# Fitting a Helix to a Greasy Groove with Charged Edges

## The target surface

The target is a haloacid dehalogenase from Gammaproteobacteria, and the site studied here poses a mixed chemical problem. Its middle is greasy, with target residues L23, A26 and L30 close to the aromatic ring of Y19. Its edges are charged: E31, D37 and D39 are acidic, while R76 and K83 are basic. Two histidines, H27 and H84, lie among them. A binder therefore has to bury greasy side chains in the middle and still match polar and charged partners around it.

Target sequence: MSKSCLLFDNDGTLVDSEYLCNLGIAHAFLELDVTLDADDLVKHYRGMKLSEIMASISRQYSVELPDDFISSYRKRVASLFDKHLTPIEGVVYALDHLHHRKAVVSNGPRQKIEHALNVCQLRGYFNDNIFSAYDIGYYKPNPQIYLDVAAMMKVSPNQCVVIEDSKVGAEAGSRAGITTLFYNRYNETLSLPHVTSFNDMKQLPKMIANVS

The starting design is a minibinder of 66 residues. It meets this surface mostly through its helix 3, with a smaller contribution from helix 2.

Starting design: MTKEEIEKEIRLLISRGPDLSNLPPPAKKLYKRFKKRNGGFSPSDDFSDTEIWILYDYLTDFIPDL

A model of the two together, with the target as the first chain:
């Protein structure tokens, strides 16, 4: 079937944000005299909500979090993004070789998505086609987020390809019945209808051609 | 960036002679460790990747962009 619209996740698919977010956690807890390792945080807390991560670390190290801890963390992460955020390896090559209509679809708030895309100079590939779960009202893994975006892009779901790096996002694409390409950086096992894995972003144009 | 590249950037920032008296306590601890030159050791060998990144991030808050 002809594919005309590509629906990209943001964090971990377009922008290499995971380490910096966890570095921000390590940074924030160091101010409470708790020493954490960002790579260990990635391993232990990948896929968890921020509030759950904070609570887990607070319990483990018996520290109280100040009232401004979350807001201070978010300011630190925004600053880390401004200074150090880069595109996912190979994604610029992939986007340069793809001429389909493209959108970003993320569980994050619109301002955070736009900030990350601007810092990485990726906004031009997507223009105004930036869709946040906060605005739509459905969050991954609920498939409605992808179905609503397809409707907003004025295409049918069978004309779309979802590009995701998370199990939660791949579930959303699978349940929507949309062809989903899972960027599998961490060699995870995932068996879902409509989902095909790949591990080299430079192969994305070939992967899309093969499903088109 | 590698630890070595971050260390180089830190040395560049410090070379400007900035006033770092107002660094927060955790940054001061990291900075004092960084300034220590041990016989045969580089600062990056004494720091985890996380620690040297945090020091660098603190310093870029207190020293204007180059």
């Amino acid at each position: 079937m002809s594919k005309s619209c590509l629906l990209f996740d943001n964090d971990g698919t377009l922008v290499d944000s995971e380490y910096l977010c966890n570095l921000g956690i390590a940074h924030a807890f160091l101010e409470l005299d708790v020493t954490l390792d960002a790579d260990d945080l990635v391993k232990h807390y990948r896929g968890m909500k921020l509030s759950e991560i904070m609570a887990s670390i607070s319990r483990q190290y018996s520290v109280e979090l100040p009232d401004d801890f979350i807001s201070s963390y978010r300011k630190r992460v925004a600053s880390l993004f401004d200074k150090h955020l880069t595109p996912i390896e190979g994604v610029v090559y992939a986007l340069d070789h793809l001429h389909h209509r493209k959108a970003v679809v993320s569980n994050g708030p619109r301002q955070k998505i736009e900030h990350a895309l601007n810092v990485c100079q990726l906004r031009g590939y997507f223009n105004d086609n930036i869709f946040s779960a906060y605005d739509i009202g459905y969050y991954k893994p609920n498939p409605q987020i992808y179905l609503d975006v397809a409707a907003m892009m004025k295409v049918s779901p069978n004309q779309c390809v979802v590009i995701e790096d998370s199990k939660v996002g791949a579930e959303a694409g699978s349940r929507a019945g949309i062809t989903t390409l899972f960027y599998n950086r961490y060699n995870e096992t995932l068996s879902l209808p409509h989902v095909t894995s790949f591990n080299d972003m430079k192969q994305l144009p070939k992967m899309i051609a093969n499903v088109s | 960036m590698t630890k070595e590249e971050i260390e180089k950037e830190i040395r560049l920032l410090i070379s400007r002679g900035p006033d770092l008296s107002n660094l927060p306590p955790p940054a001061k601890k990291l900075y004092k460790r960084f300034k220590k030159r041990n016989g045969g050791f580089s600062p990056s060998d004494d720091f985890s990747d996380t620690e040297i990144w945090i020091l660098y991030d603190y310093l870029t808050d207190f020293i204007p962009d180059l």

Nothing here was measured: the structures are predictions, and every effect described below was judged from a computed score for the interface. Each variant was compared with the incumbent, the best design up to that point, and replaced it only if the modelled interaction got stronger.

## Along helix 3

The first edit was T60P, late in helix 3 of the binder. It made the modelled interaction weaker, and the incumbent stayed. T60 had formed a hydrogen bond to target K83. With P60, the prediction no longer placed the residue reliably against the target. Proline fits poorly inside a helix, which may be why the contact was lost.

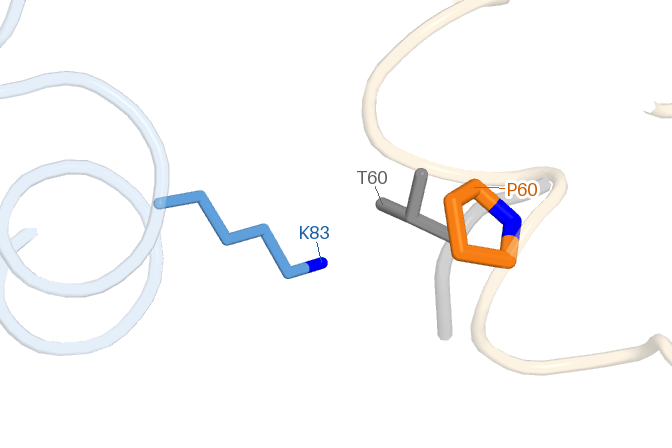
Close-up of T60P beside target K83, with the old side chain in gray, the new one in orange and the target in blue. These views use one predicted model apiece and draw its polar contacts as dashes; a bond that most other predictions lack is treated as absent in the text.

The next variant carried Y56N, one helical turn earlier. The modelled interaction held about level, so Y56 was kept. The tyrosine had rested against target H84, whereas N56 only grazed it. An aromatic contact was thus largely given up at little predicted cost, and the contacts do not show what made up for it.

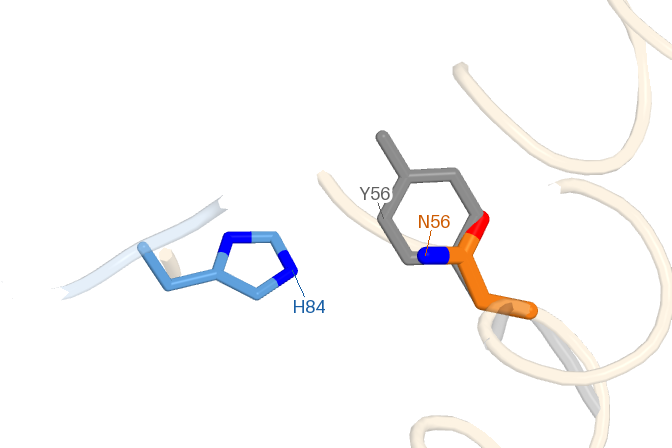
Close-up of Y56N beside target H84.

T50I came next, near the start of helix 3. This edit weakened the modelled interaction and was dropped. T50 had sat against target D37, with hydrogen bonds to D37 and to the backbone of A38. I50 had no dependable predicted placement. Isoleucine cannot form side-chain hydrogen bonds, so the loss of those polar partners is a likely reason.

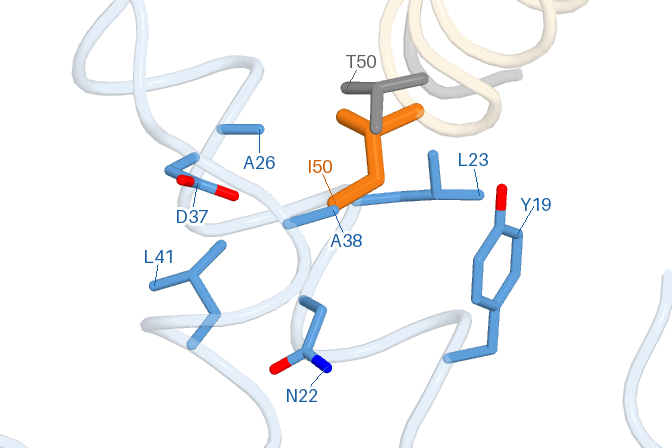
Close-up of T50I near target residues D37 and A38.

At I54, in the middle of the helix, the edit was I54R. The result was a weaker modelled interaction, and I54 remained. The isoleucine had been buried against target A26, H27 and L30. The arginine could not be placed with confidence. A probable explanation is that a charged side chain is a poor substitute for a greasy one in this largely greasy spot.

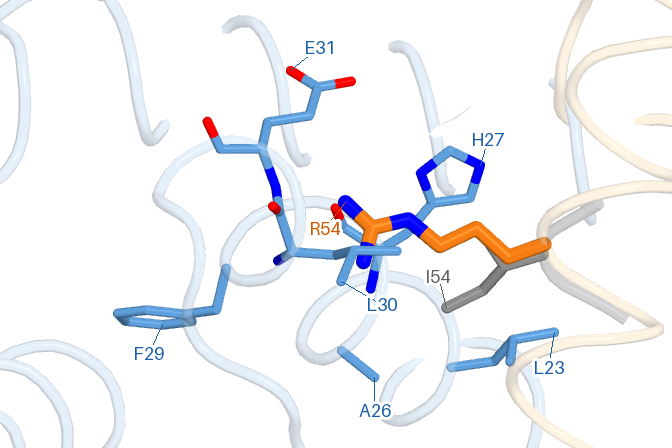
Close-up of I54R, laid onto the earlier design's pose, near target residues A26, H27 and L30.

## The basic patch at R76 and K83

Position 60 was then tried with a much larger side chain, T60W. The modelled interaction became weaker again, and the incumbent kept its threonine. The hydrogen bond from T60 to target K83 was replaced by a tryptophan without a trustworthy pose. Tryptophan is far bulkier than threonine, so crowding may have been the problem, though the prediction does not show this directly.

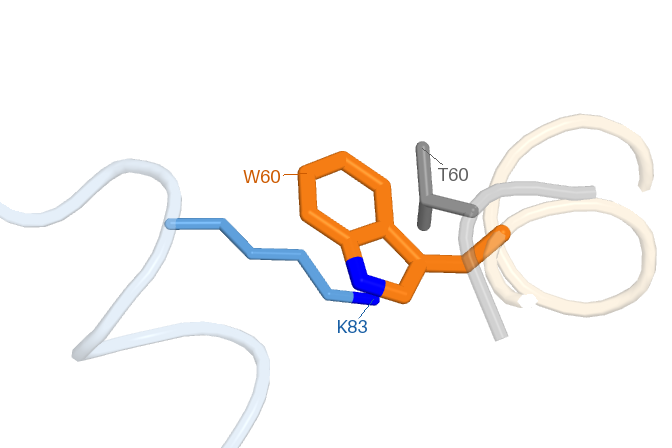
Close-up of T60W beside target K83.

One residue further on, the variant was D61P. It too weakened the modelled interaction and was set aside. D61 had formed salt bridges with target R76 and K83, two basic residues. P61 had no reliable placement. Proline carries no charge, so it could not have replaced those salt bridges, and this probably contributed to the loss.

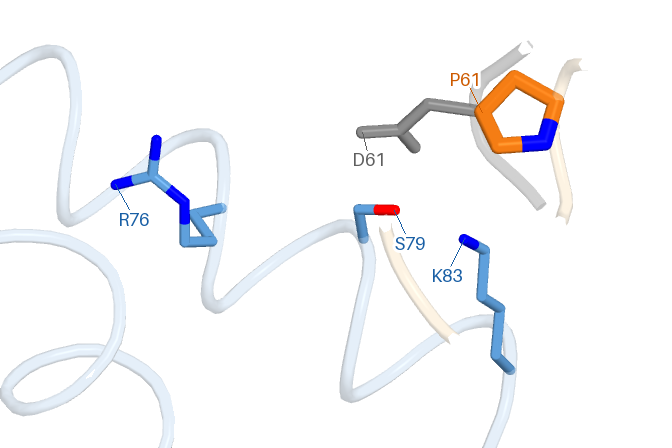
Close-up of D61P near target residues R76 and K83.

The same position was tested with D61V. Here as well the modelled interaction got weaker, and D61 stayed in place. The starting contacts were the same two salt bridges, and V61 likewise ended without a settled position. Valine suits a helix better than proline does, but it is equally uncharged. The shared outcome is consistent with a need for negative charge opposite R76 and K83.

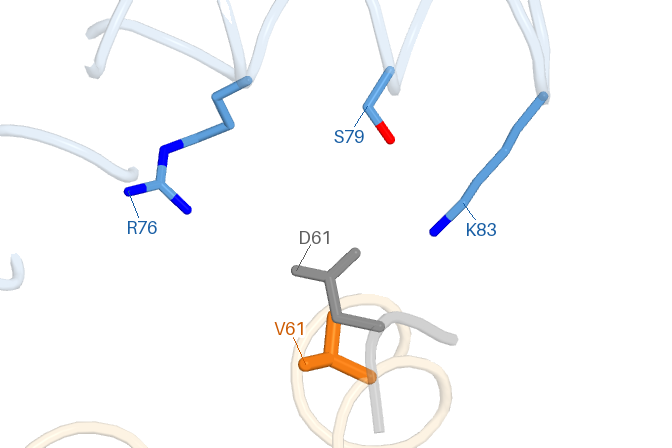
Close-up of D61V near target residues R76 and K83.

## Helix 2 beside target L30

The next edit moved to helix 2 of the binder: L30K. The modelled interaction weakened, and the binder kept its leucine. This residue shares its name and number with a target residue, target L30, which it had only lightly touched. K30 was not confidently placed at all. Putting a charge beside a greasy leucine may be unfavorable, but so slight a starting contact explains little of the result.

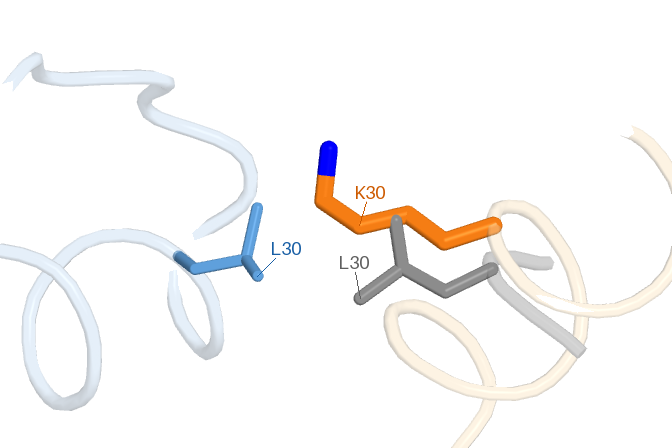
Close-up of the binder edit L30K beside target L30.

## The middle of helix 3

Back on helix 3, the variant was D57T. It gave a stronger modelled interaction and became the new incumbent, so T57 was carried forward. On paper the exchange looked costly. D57 had formed salt bridges with target R76 and K83, a hydrogen bond to H27 and a backbone hydrogen bond to K83, and had also lain against H27 and L80. T57 kept only the contact with L80. Nearby, binder Y58 gained a hydrogen bond to H27. That one gain does not clearly account for the improvement, which is a reminder that a longer list of contacts need not mean a better prediction.

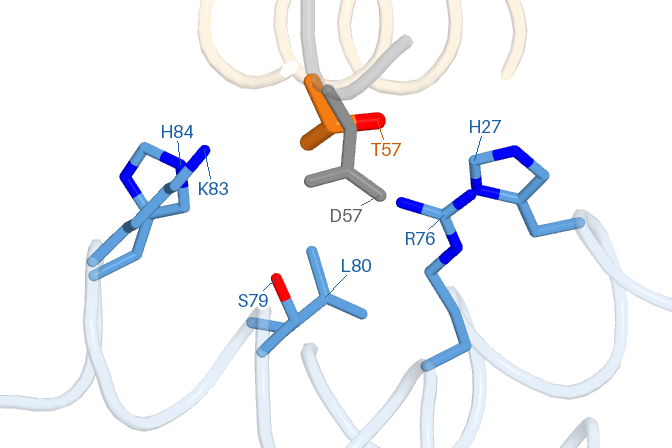
Close-up of D57T near target residues H27, R76, L80 and K83.

Y56 was then revisited with Y56K. The modelled interaction became weaker, and the tyrosine stayed. Like asparagine before it, the lysine only skimmed target H84, where the tyrosine had rested against it. Asparagine had roughly held level despite the same loss, although in the earlier incumbent. Losing the contact with H84 is therefore not a sufficient explanation, and the listed contacts do not supply another.

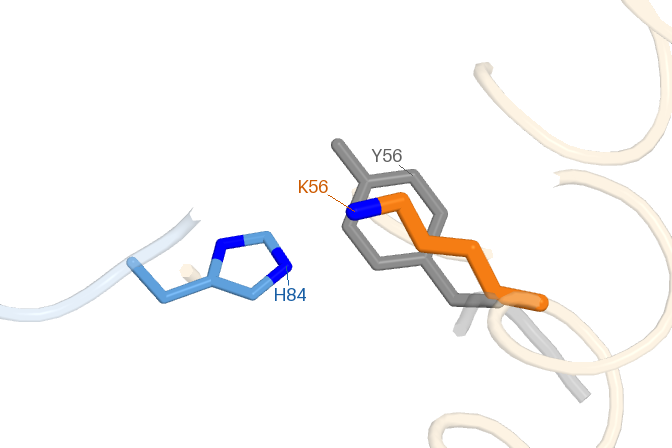
Close-up of Y56K beside target H84.

## The acidic edge at D39

The following edit, D49R, lay at the start of helix 3. The modelled interaction grew stronger, and R49 joined T57 in the incumbent. D49 had been close to target D39, placing two negative charges near each other. R49 instead formed a salt bridge with D39 and lay against target Y19, while binder T50 gained a contact with A38. Turning a repulsion into an attraction is the simplest likely reason for the gain.

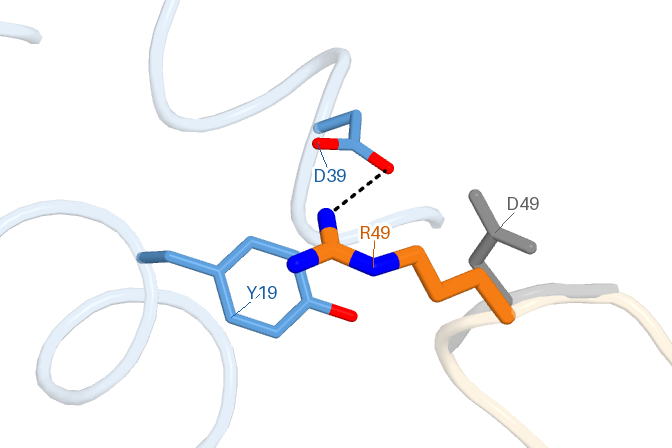
Close-up of D49R near target residues Y19 and D39.

## Back at R76 and K83

D61 was now exchanged for the other acidic residue, in the edit D61E. The modelled interaction became much stronger, and E61 was carried forward with R49 and T57. In this incumbent, D61 had formed a salt bridge with target K83 alone. E61 formed one with R76 instead, and binder Y58 came to rest against target E31. Glutamate keeps the negative charge on a longer side chain, which may let it pair better here. Still, one salt bridge simply replaced another, so the contacts do not fully explain so large a gain.

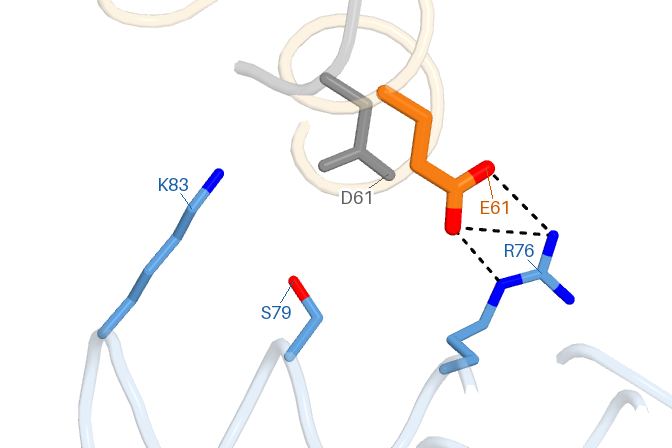
Close-up of D61E near target residues R76 and K83.

## The loop at D37 and A38

Position 50 was tried again, this time with T50N. The modelled interaction became much weaker, and threonine was retained. T50 had formed hydrogen bonds to target D37 and to the backbone of A38, and had lain against both residues. N50 formed hydrogen bonds to the backbones of L36 and A38, but lost its contacts with D37. Asparagine is polar but lacks threonine's methyl group, while isoleucine is greasy but lacks the hydroxyl. The site may favor a small side chain that offers both.

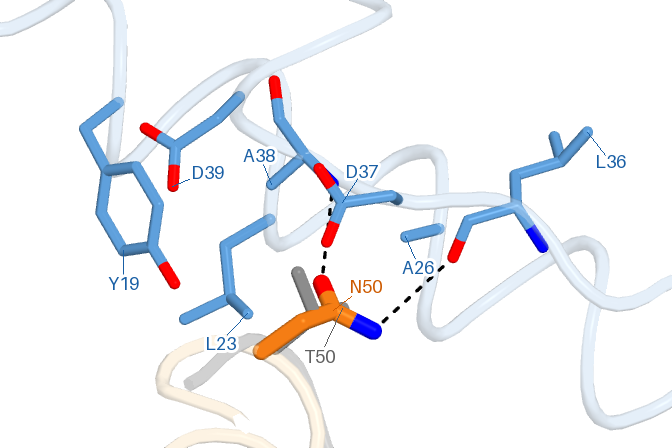
Close-up of T50N near target residues L36, D37 and A38.

## Around K83 and H84

At position 60 the next variant was T60Q. The modelled interaction stayed about the same, so the incumbent was unchanged. By now T60 made little contact with target K83. Q60 lay against K83 and formed a hydrogen bond to H84, while binder T57 gained a contact with L80. These additions brought no clear predicted benefit, perhaps because the new polar contacts sat at a spot that contributed little.

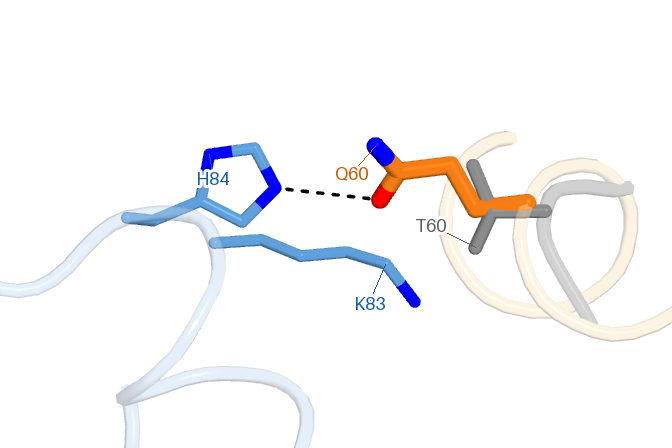
Close-up of T60Q near target residues K83 and H84.

The edit W53V changed the large aromatic residue in the middle of helix 3. It left the modelled interaction far weaker, and W53 stayed. The tryptophan had spanned target Y19, L23 and H84, but V53 reached only L23. The effects spread: R49 lost both its salt bridge with D39 and its contact with Y19, and T57 lost its contact with R76. On helix 2, binder P26 and L30 gained contacts with target L30, and binder K29 gained a salt bridge with target D33, without making up the difference. Valine is probably too small to fill the space that tryptophan had covered.

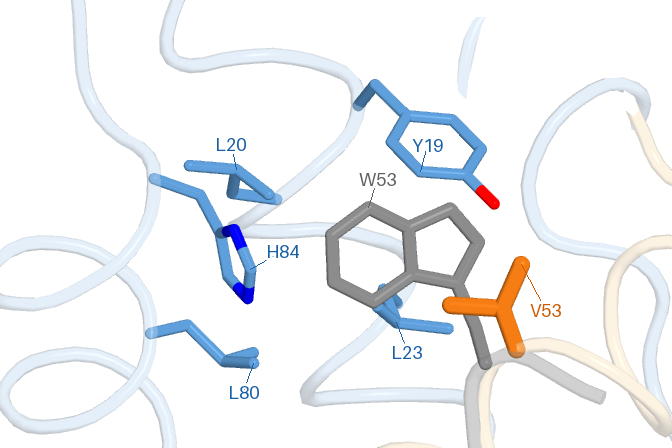
Close-up of W53V near target residues Y19, L23 and H84.

The last variant returned to the tyrosine with Y56V. The modelled interaction was again much weaker, and the incumbent kept Y56. The tyrosine's contact with target H84 disappeared, and binder Y58 lost its contact with E31. Valine has no aromatic ring to set against the histidine, which may be part of the reason, though the asparagine result shows that this cannot be the whole account.

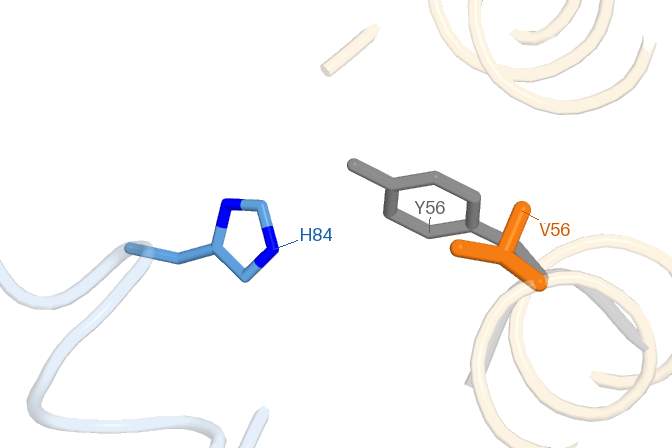
Close-up of Y56V beside target H84.

## The final interface

The overall best design was the incumbent carrying D49R/D57T/D61E. Its modelled interaction was far stronger than that of the starting design, and its interface was predicted with confidence.

Final design: MTKEEIEKEIRLLISRGPDLSNLPPPAKKLYKRFKKRNGGFSPSDDFSRTEIWILYTYLTEFIPDL

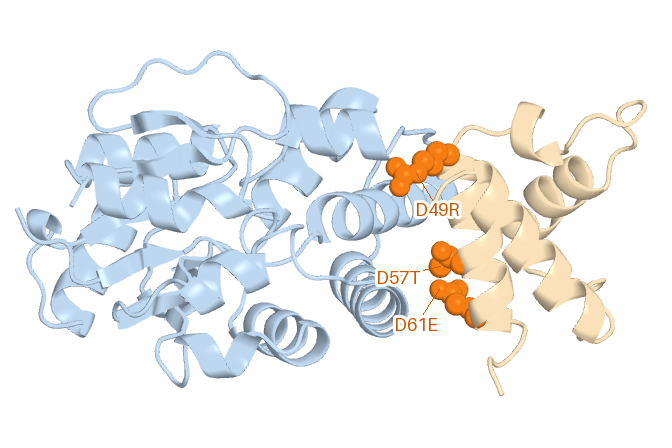
The whole final complex, with the target in pale blue, the binder in pale orange and the side chains that differ from the starting design as orange spheres.

## What this target wants from a binder

The predictions favored a binder whose helix 3 carries most of the interface. In its middle, W53 covered target Y19, L23 and H84, and I54 was buried against A26, H27 and L30. The single edits tried there suggest keeping a large aromatic side chain at 53, and a greasy one rather than a charged one at 54.

The edges called for matched charge. Position 49 faces target D39, and the predictions favored a basic residue there over an acidic one. Position 61 faces R76 and K83, where an acidic residue was favored: both uncharged replacements weakened the modelled interaction, and glutamate did better than aspartate. An acid was not favored everywhere near this patch, however, since threonine improved on aspartate at 57 for reasons the contacts leave open.

Position 50 favored threonine, which is small, partly greasy and able to form hydrogen bonds to D37 and the backbone of A38. Neither isoleucine nor asparagine matched it. At 56, tyrosine was the safest choice, but the evidence is mixed, because asparagine roughly held level while lysine and valine did not. Position 60 tolerated threonine or glutamine, and the predictions disfavored proline and tryptophan. On helix 2, lysine was disfavored at binder position 30, for reasons that remain uncertain.

The broad advice from these predictions is to keep the middle greasy and well filled, to set each charge opposite its opposite, and to avoid proline late in helix 3. Whether the final design binds in reality remains unknown.